# Editing a minibinder against a Bacillaceae phosphotyrosine protein phosphatase I domain-containing protein

The target was a phosphotyrosine protein phosphatase I domain-containing protein from Bacillaceae.

Target sequence: MNKTVYFLSSSQQRSLMAEAWAEKLDVSDWSFKSAGWVADGRAEFSVLAMKELCIDISSFPLSRIEMKELGDASVIVAIQDREYDDKIELPSELEEKVIYWNLPNPRKRAATLIEEWVHYQEICDEIAMKVKDLEHLLPQLH

Starting binder sequence: LSELLKNPEGAIASFEKTFAAAGKESQSWKLFEALVEEIRNSDDLEEIDSLLIQLEKLSKATAAAHKLVQAKKQ

Every structure and every change in binding described here was computed, not measured.

## Round 1: S28R and L68I

What S28R and L68I produced together was far weaker predicted binding. In the parent, meaning the best design so far, Ser28 on helix 2 hydrogen-bonded to the target's Glu52 and Gln121, while Leu68 on helix 3 lay against the target's Trp21, Leu53 and Asp125. The variant could not be placed reliably on the target. A long arginine may not have fitted where serine did, but the isoleucine could also have contributed. Neither edit was kept.

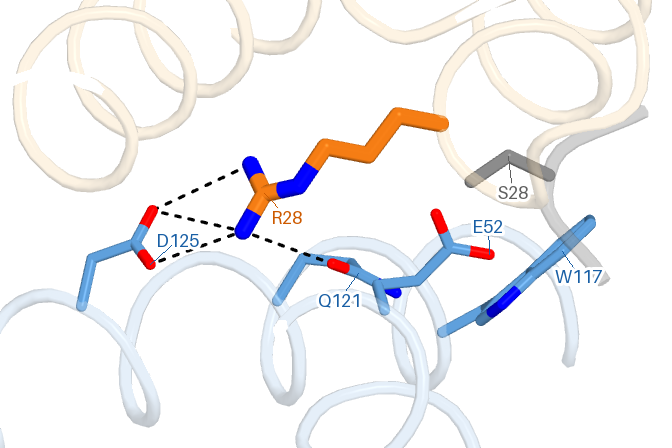
S28R is shown near target Glu52, Trp117, Gln121 and Asp125, with the old side chain gray, the new one orange and the target's residues blue. The close-ups each come from a single predicted structure, whose polar contacts are dashed; a bond that most other predictions lack is treated as absent in the text.

## Round 2: S28K

When S28K was made alone, binding was predicted to be far poorer. Again the binder had no dependable position on the target. Lysine might seem a natural partner for the target's acidic Glu52, but serine had made its hydrogen bonds at short range, and a much longer side chain probably lacked room. Crowding could also account for round 1. Ser28 stayed.

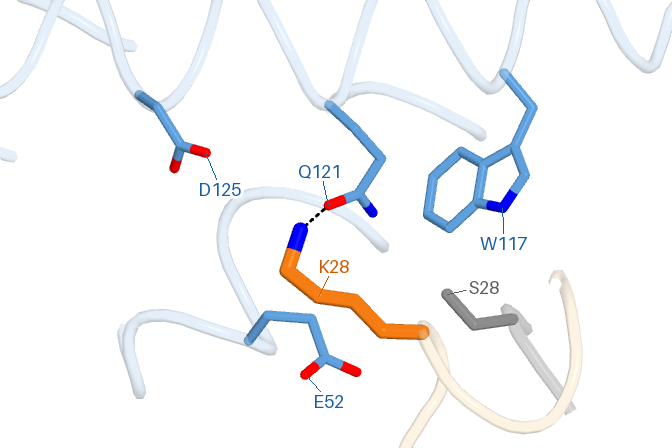
S28K is shown beside target Glu52, Trp117, Gln121 and Asp125.

## Round 3: K72E

Following K72E, the binder was expected to hold the target more tightly. Lys72, near the end of binder helix 3, had rested on the target's Trp21. Glutamate preserved that contact and added a salt bridge to the target's Lys132. Reversing the charge likely turned repulsion between lysines into attraction. This variant became the parent.

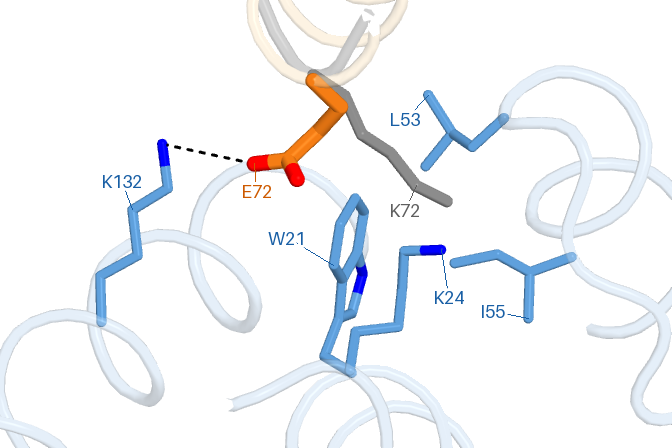
K72E is shown among target Trp21, Lys24, Leu53, Ile55 and Lys132.

## Round 4: Q54F and A61L

Carrying Q54F and A61L, the design was a far weaker predicted binder than the parent. Both positions lay on binder helix 3, where Gln54 only grazed the target's Thr112 and Ile114, and Ala61 sat against the target's Val118 and Gln121. No trustworthy complex emerged for the variant. Leucine may have overfilled a space suited to alanine's methyl group, although its effect could not be separated from the phenylalanine's. Both edits were dropped.

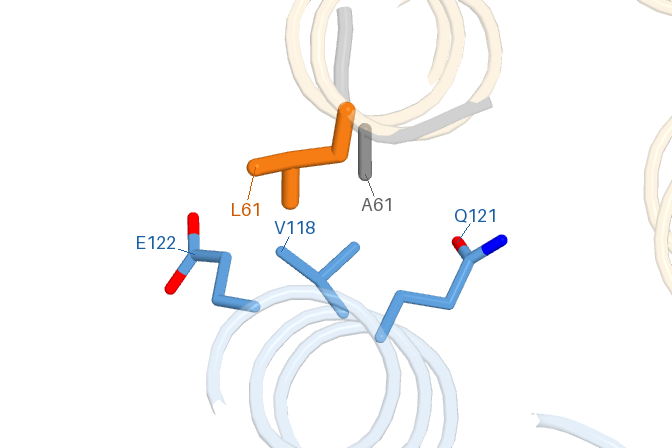
A61L is shown near target Val118, Gln121 and Glu122, with the variant laid onto the parent's pose.

## Round 5: S26T

In the S26T variant, modelled recognition of the target was essentially unchanged. Ser26, in the binder loop before helix 2, leaned on the target's Glu52, and threonine did the same. Threonine retains serine's hydroxyl and adds a methyl group, which found no new partner here. The edit was not carried forward.

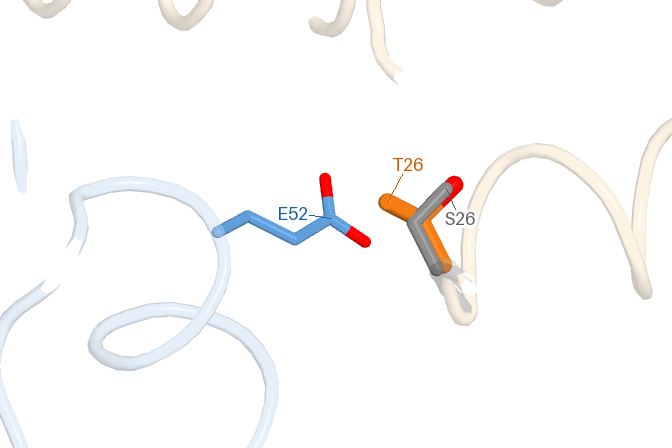
S26T is shown next to target Glu52.

## Round 6: L35N

L35N produced much weaker predicted binding. Leu35 on binder helix 2 had made a hydrophobic contact with the target's Ile114, and with asparagine there the binding arrangement became uncertain. A polar amide is a poor neighbor for isoleucine, and asparagine also favors helices less than leucine does. Either property could have mattered, so the result did not show that leucine's bulk was required. The parent was retained.

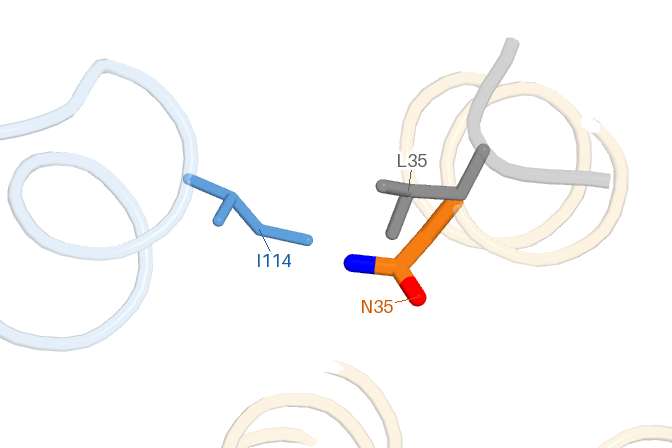
L35N is shown next to target Ile114.

## Round 7: A65F

Once A65F was made, binding was predicted to be far better. Ala65 on binder helix 3 had scarcely reached the target's Leu53, Gln121 and Asp125. The phenylalanine ring settled against the target's Ala49, Glu52, Leu53, Gln121 and Cys124, apparently filling a hollow between two helices.

The surrounding interface adjusted too. Binder Gln54 and Thr62 gained hydrogen bonds to target Thr112 and Gln121, respectively, and binder Glu72 formed a salt bridge with target Lys24. Meanwhile, the target's Glu52 lost its contact with binder Ser26 and its hydrogen bonds with binder Ser28. The gains seemed to outweigh these losses comfortably, and the variant became the parent.

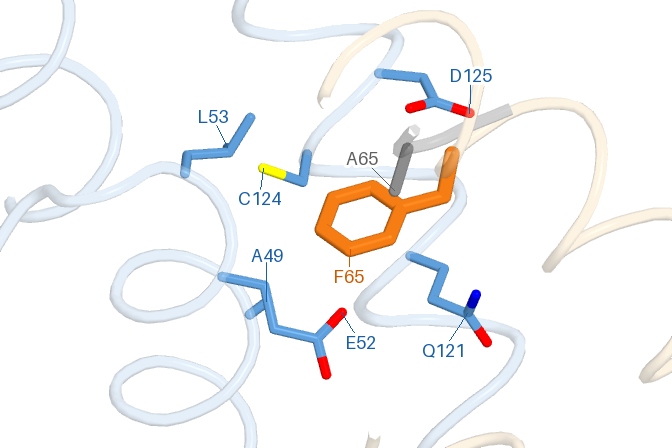
A65F is shown among target Ala49, Glu52, Leu53, Gln121, Cys124 and Asp125.

## Round 8: F65H and L68V

After F65H and L68V, the binder was expected to bind less tightly. Its His65 kept much of the ring's packing and hydrogen-bonded to the target's Glu52, Asp125 and Ala49 backbone. Binder Leu68 had touched target Trp21, Leu53 and Ala128, whereas the shorter valine met only Asp125.

Elsewhere, binder Glu72 gained a salt bridge to target Lys132, but binder Gln27 lost its backbone hydrogen bond to target Glu52, and binder Ala61 and Thr62 lost their contacts with target Gln121. Buried polar groups must give up bonds to water, so the new hydrogen bonds may not have repaid the lost hydrophobic contact. Neither edit could be blamed alone, and neither was kept.

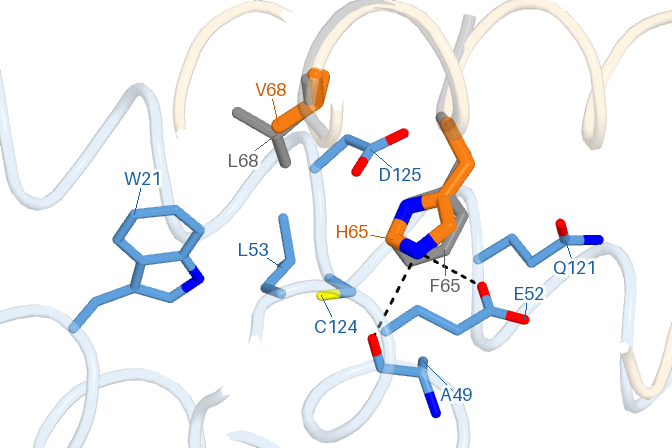
F65H and L68V are shown with target Trp21, Ala49, Glu52, Leu53, Gln121, Cys124 and Asp125.

## Round 9: L35G and Q54I

With L35G and Q54I, the design was predicted to be about as good a binder as the parent. Glycine at binder position 35 all but lost contact with the target's Ile114. Binder Ile54 gave up glutamine's hydrogen bond to target Thr112, while still touching Ile114 and now also Glu115. Binder Leu68 gained contact with target Asp125, and binder Ala61 drew away from target Gln121.

Either the binder's Leu35 was dispensable in this parent, or the new isoleucine made up for its removal. The parent stayed unchanged.

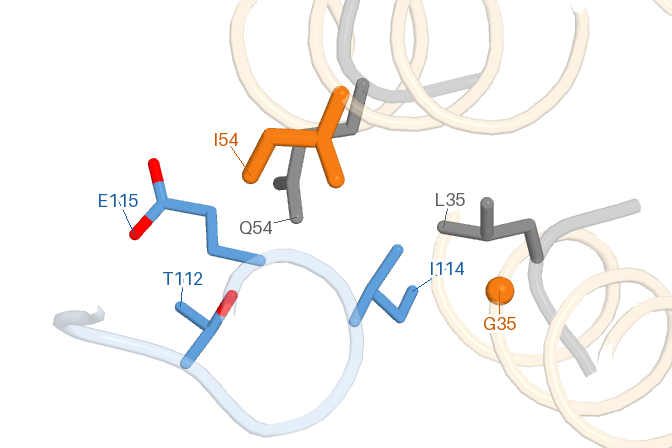
Q54I and L35G are shown near target Thr112, Ile114 and Glu115.

## Round 10: Q27G

In the Q27G variant, computed recognition of the target was far poorer. Gln27, at the start of binder helix 2, had stretched across the target's Phe45, Leu48 and Trp117, with its backbone hydrogen-bonded to the target's Glu52. Glycine merely brushed Glu52 and Trp117. Although polar at its tip, glutamine offers considerable packing surface. Removing it probably left this hydrophobic patch uncovered, and glycine's flexibility may also have loosened the backbone. Gln27 was retained.

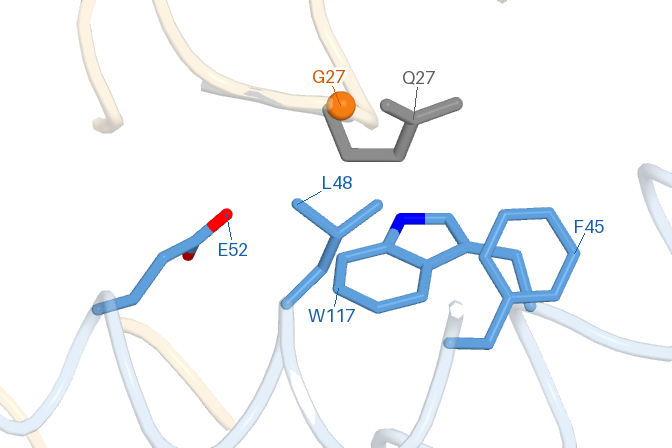
Q27G is shown with target Phe45, Leu48, Glu52 and Trp117.

## Round 11: A61V

What A61V produced was weaker predicted binding. Valine kept alanine's contacts with the target's Val118 and Gln121 and added Glu122. Binder Lys57 also gained packing against target Val118 and a salt bridge to Glu122, and binder Leu68 reached target Asp125. These added contacts did not explain the decline. Valine branches close to the backbone and may have strained a closely fitted helix, which would agree with the possible crowding in round 4. The edit was dropped.

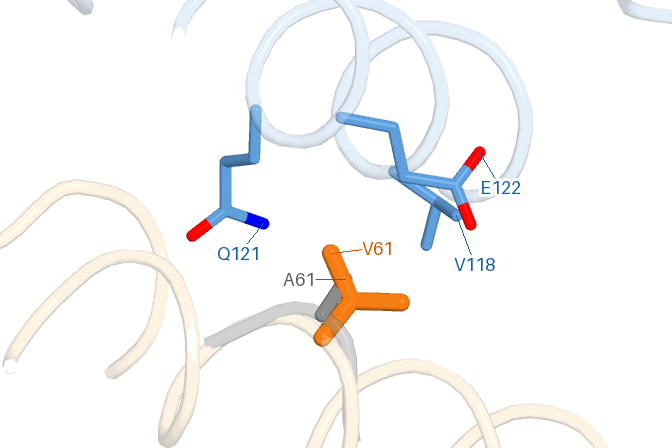
A61V is shown beside target Val118, Gln121 and Glu122.

## Round 12: V69I

When V69I was made, predicted binding was comparable to the parent's. Val69 on binder helix 3 touched the target's Leu53, and isoleucine extended that contact to Glu52. There appeared to be room for the extra carbon but little to gain from it, so valine stayed.

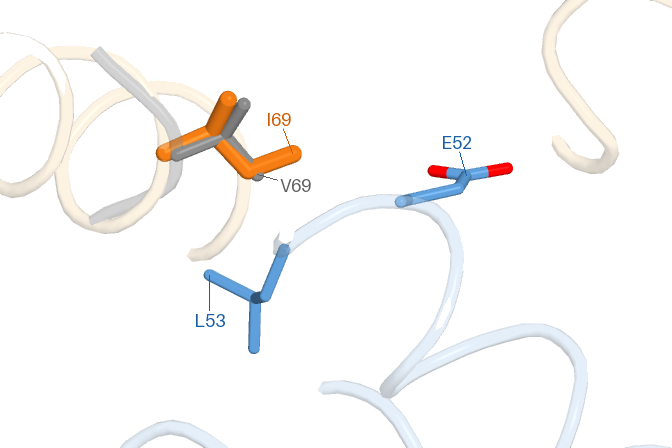
V69I is shown beside target Glu52 and Leu53.

## Round 13: L31M

Following L31M, the binder was expected to bind about as tightly as the parent. Leu31 on binder helix 2 rested on the target's Ile114 and Trp117. Flexible methionine kept both contacts and reached the target's Phe45, while binder Gln27 lost touch with target Leu48. This looked like an even trade of hydrophobic contacts, and the edit was not adopted.

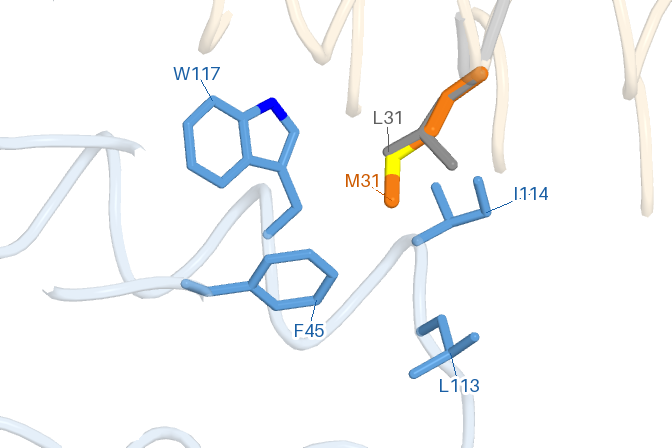
L31M is shown among target Phe45, Leu113, Ile114 and Trp117.

## Round 14: F65V

Carrying F65V, the design was modelled as a far weaker binder than the parent. Valine still touched the target's Leu53 and Gln121 but fell short of Ala49, Glu52 and Cys124. Binder Ser26 and Ser28 recovered their earlier contacts with target Glu52, while binder Gln54, Ala61 and Glu72 lost their respective links to target Thr112, Val118 and Lys24. Much of round 7 was thus undone, suggesting that the hollow needed size and reach as well as hydrophobicity. The binder kept Phe65.

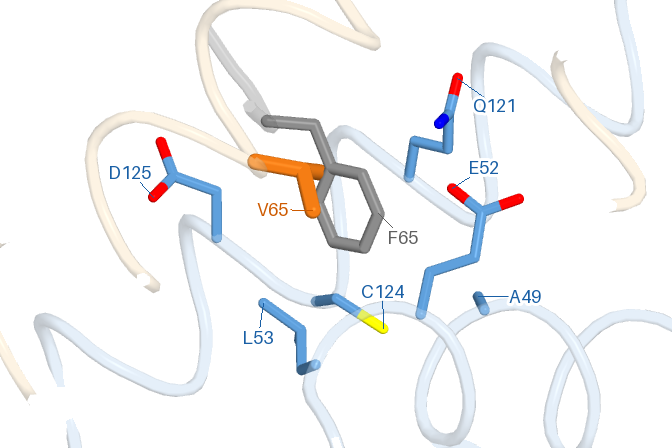
F65V is shown among target Ala49, Glu52, Leu53, Gln121, Cys124 and Asp125.

## Round 15: S26T and L35A

In the variant with S26T and L35A, predicted recognition of the target was better. Binder Thr26 sat against the target's Glu52, which serine only skimmed in this parent. Binder Ala35 gave up most of leucine's contact with target Ile114, and binder Ala61 lost contact with target Gln121.

S26T had been neutral in round 5, when serine already reached target Glu52, so it may have helped only once A65F had opened a gap. Alanine, unlike the asparagine of round 6, is nonpolar and favors helices, which could have made it an acceptable replacement for leucine. Neither edit was tested alone in this parent, so the credit belonged to the pair. Both were carried into the new parent.

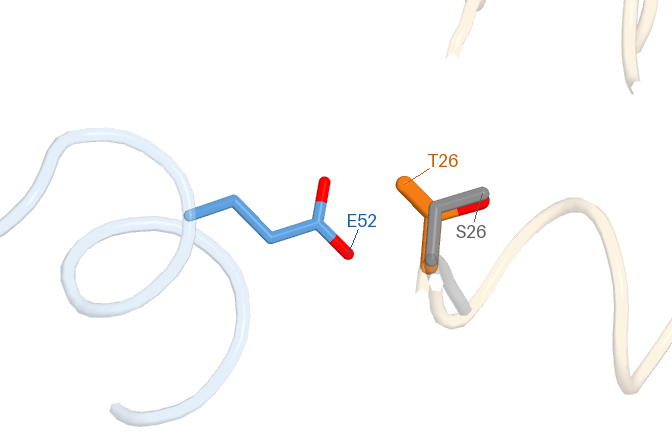
S26T is shown beside target Glu52.

## Round 16: L58I and E72L

Together, L58I and E72L produced weaker computed binding. On binder helix 3, Ile58 met the same target residues as leucine had: Ile114, Trp117 and Val118. Binder Leu72 stayed on target Trp21 and added Leu53, but could not form the salt bridge to Lys24. Binder Ala61 regained contact with target Gln121. The lost charge pair was a plausible cause, in line with round 3, though isoleucine's different shape could also have mattered. Both edits were discarded.

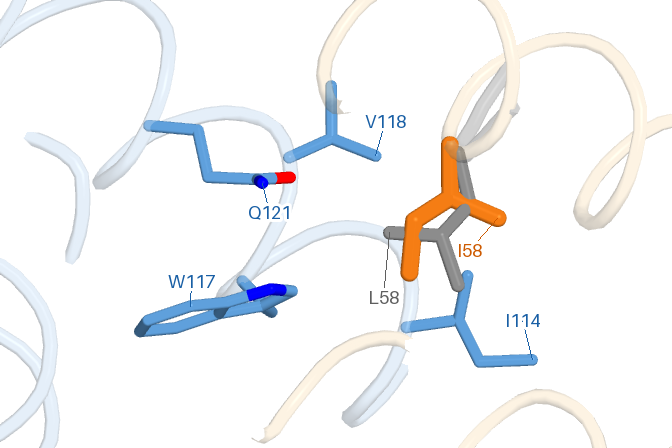
L58I is shown with target Ile114, Trp117, Val118 and Gln121.

## Round 17: E9D

With E9D in place, binding was predicted to be much the same. Position 9 lay on binder helix 1, and neither glutamate nor the shorter aspartate made a lasting contact with the target. Keeping the charge at a site away from the interface presumably left little to change. The parent was retained.

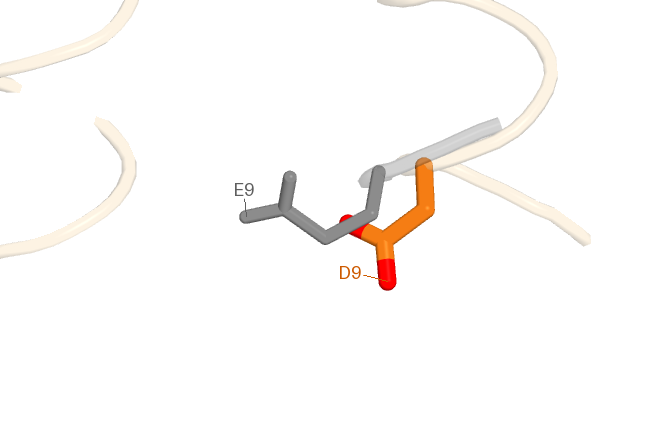
E9D is shown with no target residue close enough to be drawn.

## Round 18: L55M

After L55M, the binder was expected to hold the target about as tightly as the parent did. Leu55 on binder helix 3 only grazed the target's Ile114, and methionine made no consistent contact. The position seemed to contribute little directly to the interface, and leucine stayed.

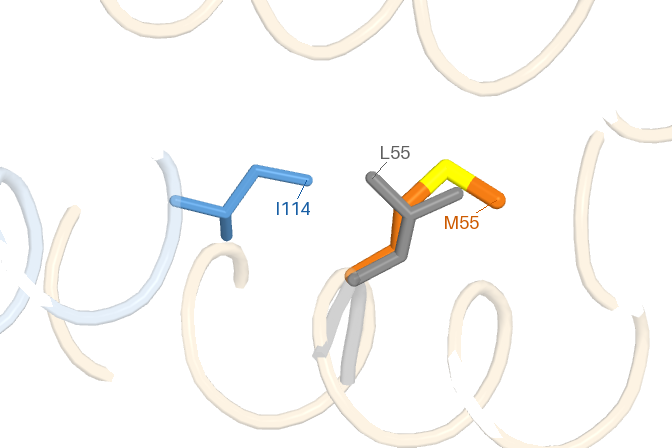
L55M is shown near target Ile114.

## The best design

The best design came from round 15 and carried S26T, L35A, A65F and K72E. It was predicted to bind far better than the starting binder, and its interface was modelled with confidence.

Final binder sequence: LSELLKNPEGAIASFEKTFAAAGKETQSWKLFEAAVEEIRNSDDLEEIDSLLIQLEKLSKATAAFHKLVQAEKQ

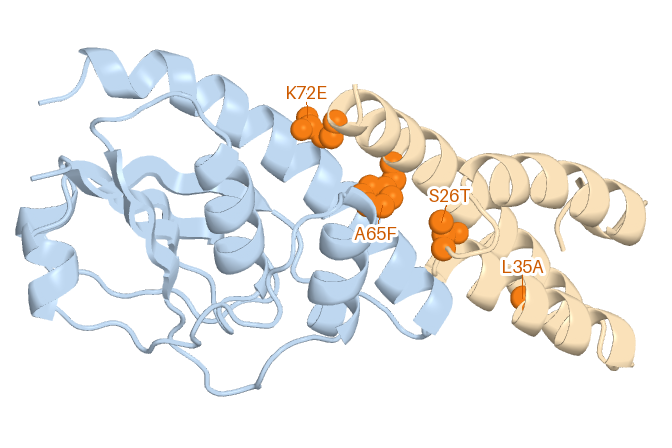
The whole final complex is shown with the target pale blue, the binder pale orange and the side chains changed by S26T, L35A, A65F and K72E as orange spheres.

## What this target wants from a binder

Above all, the predictions favored a large, nonpolar aromatic ring at binder position 65, set among the target's Ala49, Glu52, Leu53, Gln121 and Cys124. They also favored an acidic residue at position 72, near the target's Lys24 and Lys132, and a small alanine at position 61, against the target's Val118. Along the same binder helix, Leu58, Leu68 and Val69 supplied hydrophobic packing, while Gln54 and Thr62 supplied hydrogen bonds.

On binder helix 2, the predictions favored Gln27 spanning the target's Phe45, Leu48 and Trp117, a small polar serine at position 28, and leucine or methionine at position 31. With Phe65 present, the binder's Thr26 and Ala35 were favored as a pair.

The predictions argued against long, positive side chains at binder position 28, glycine at 27, asparagine at 35, added bulk at 61 and small residues at 65. Extra contacts alone did not ensure better predicted binding, which seemed to depend more on matching each side chain's size and charge to its patch of the target.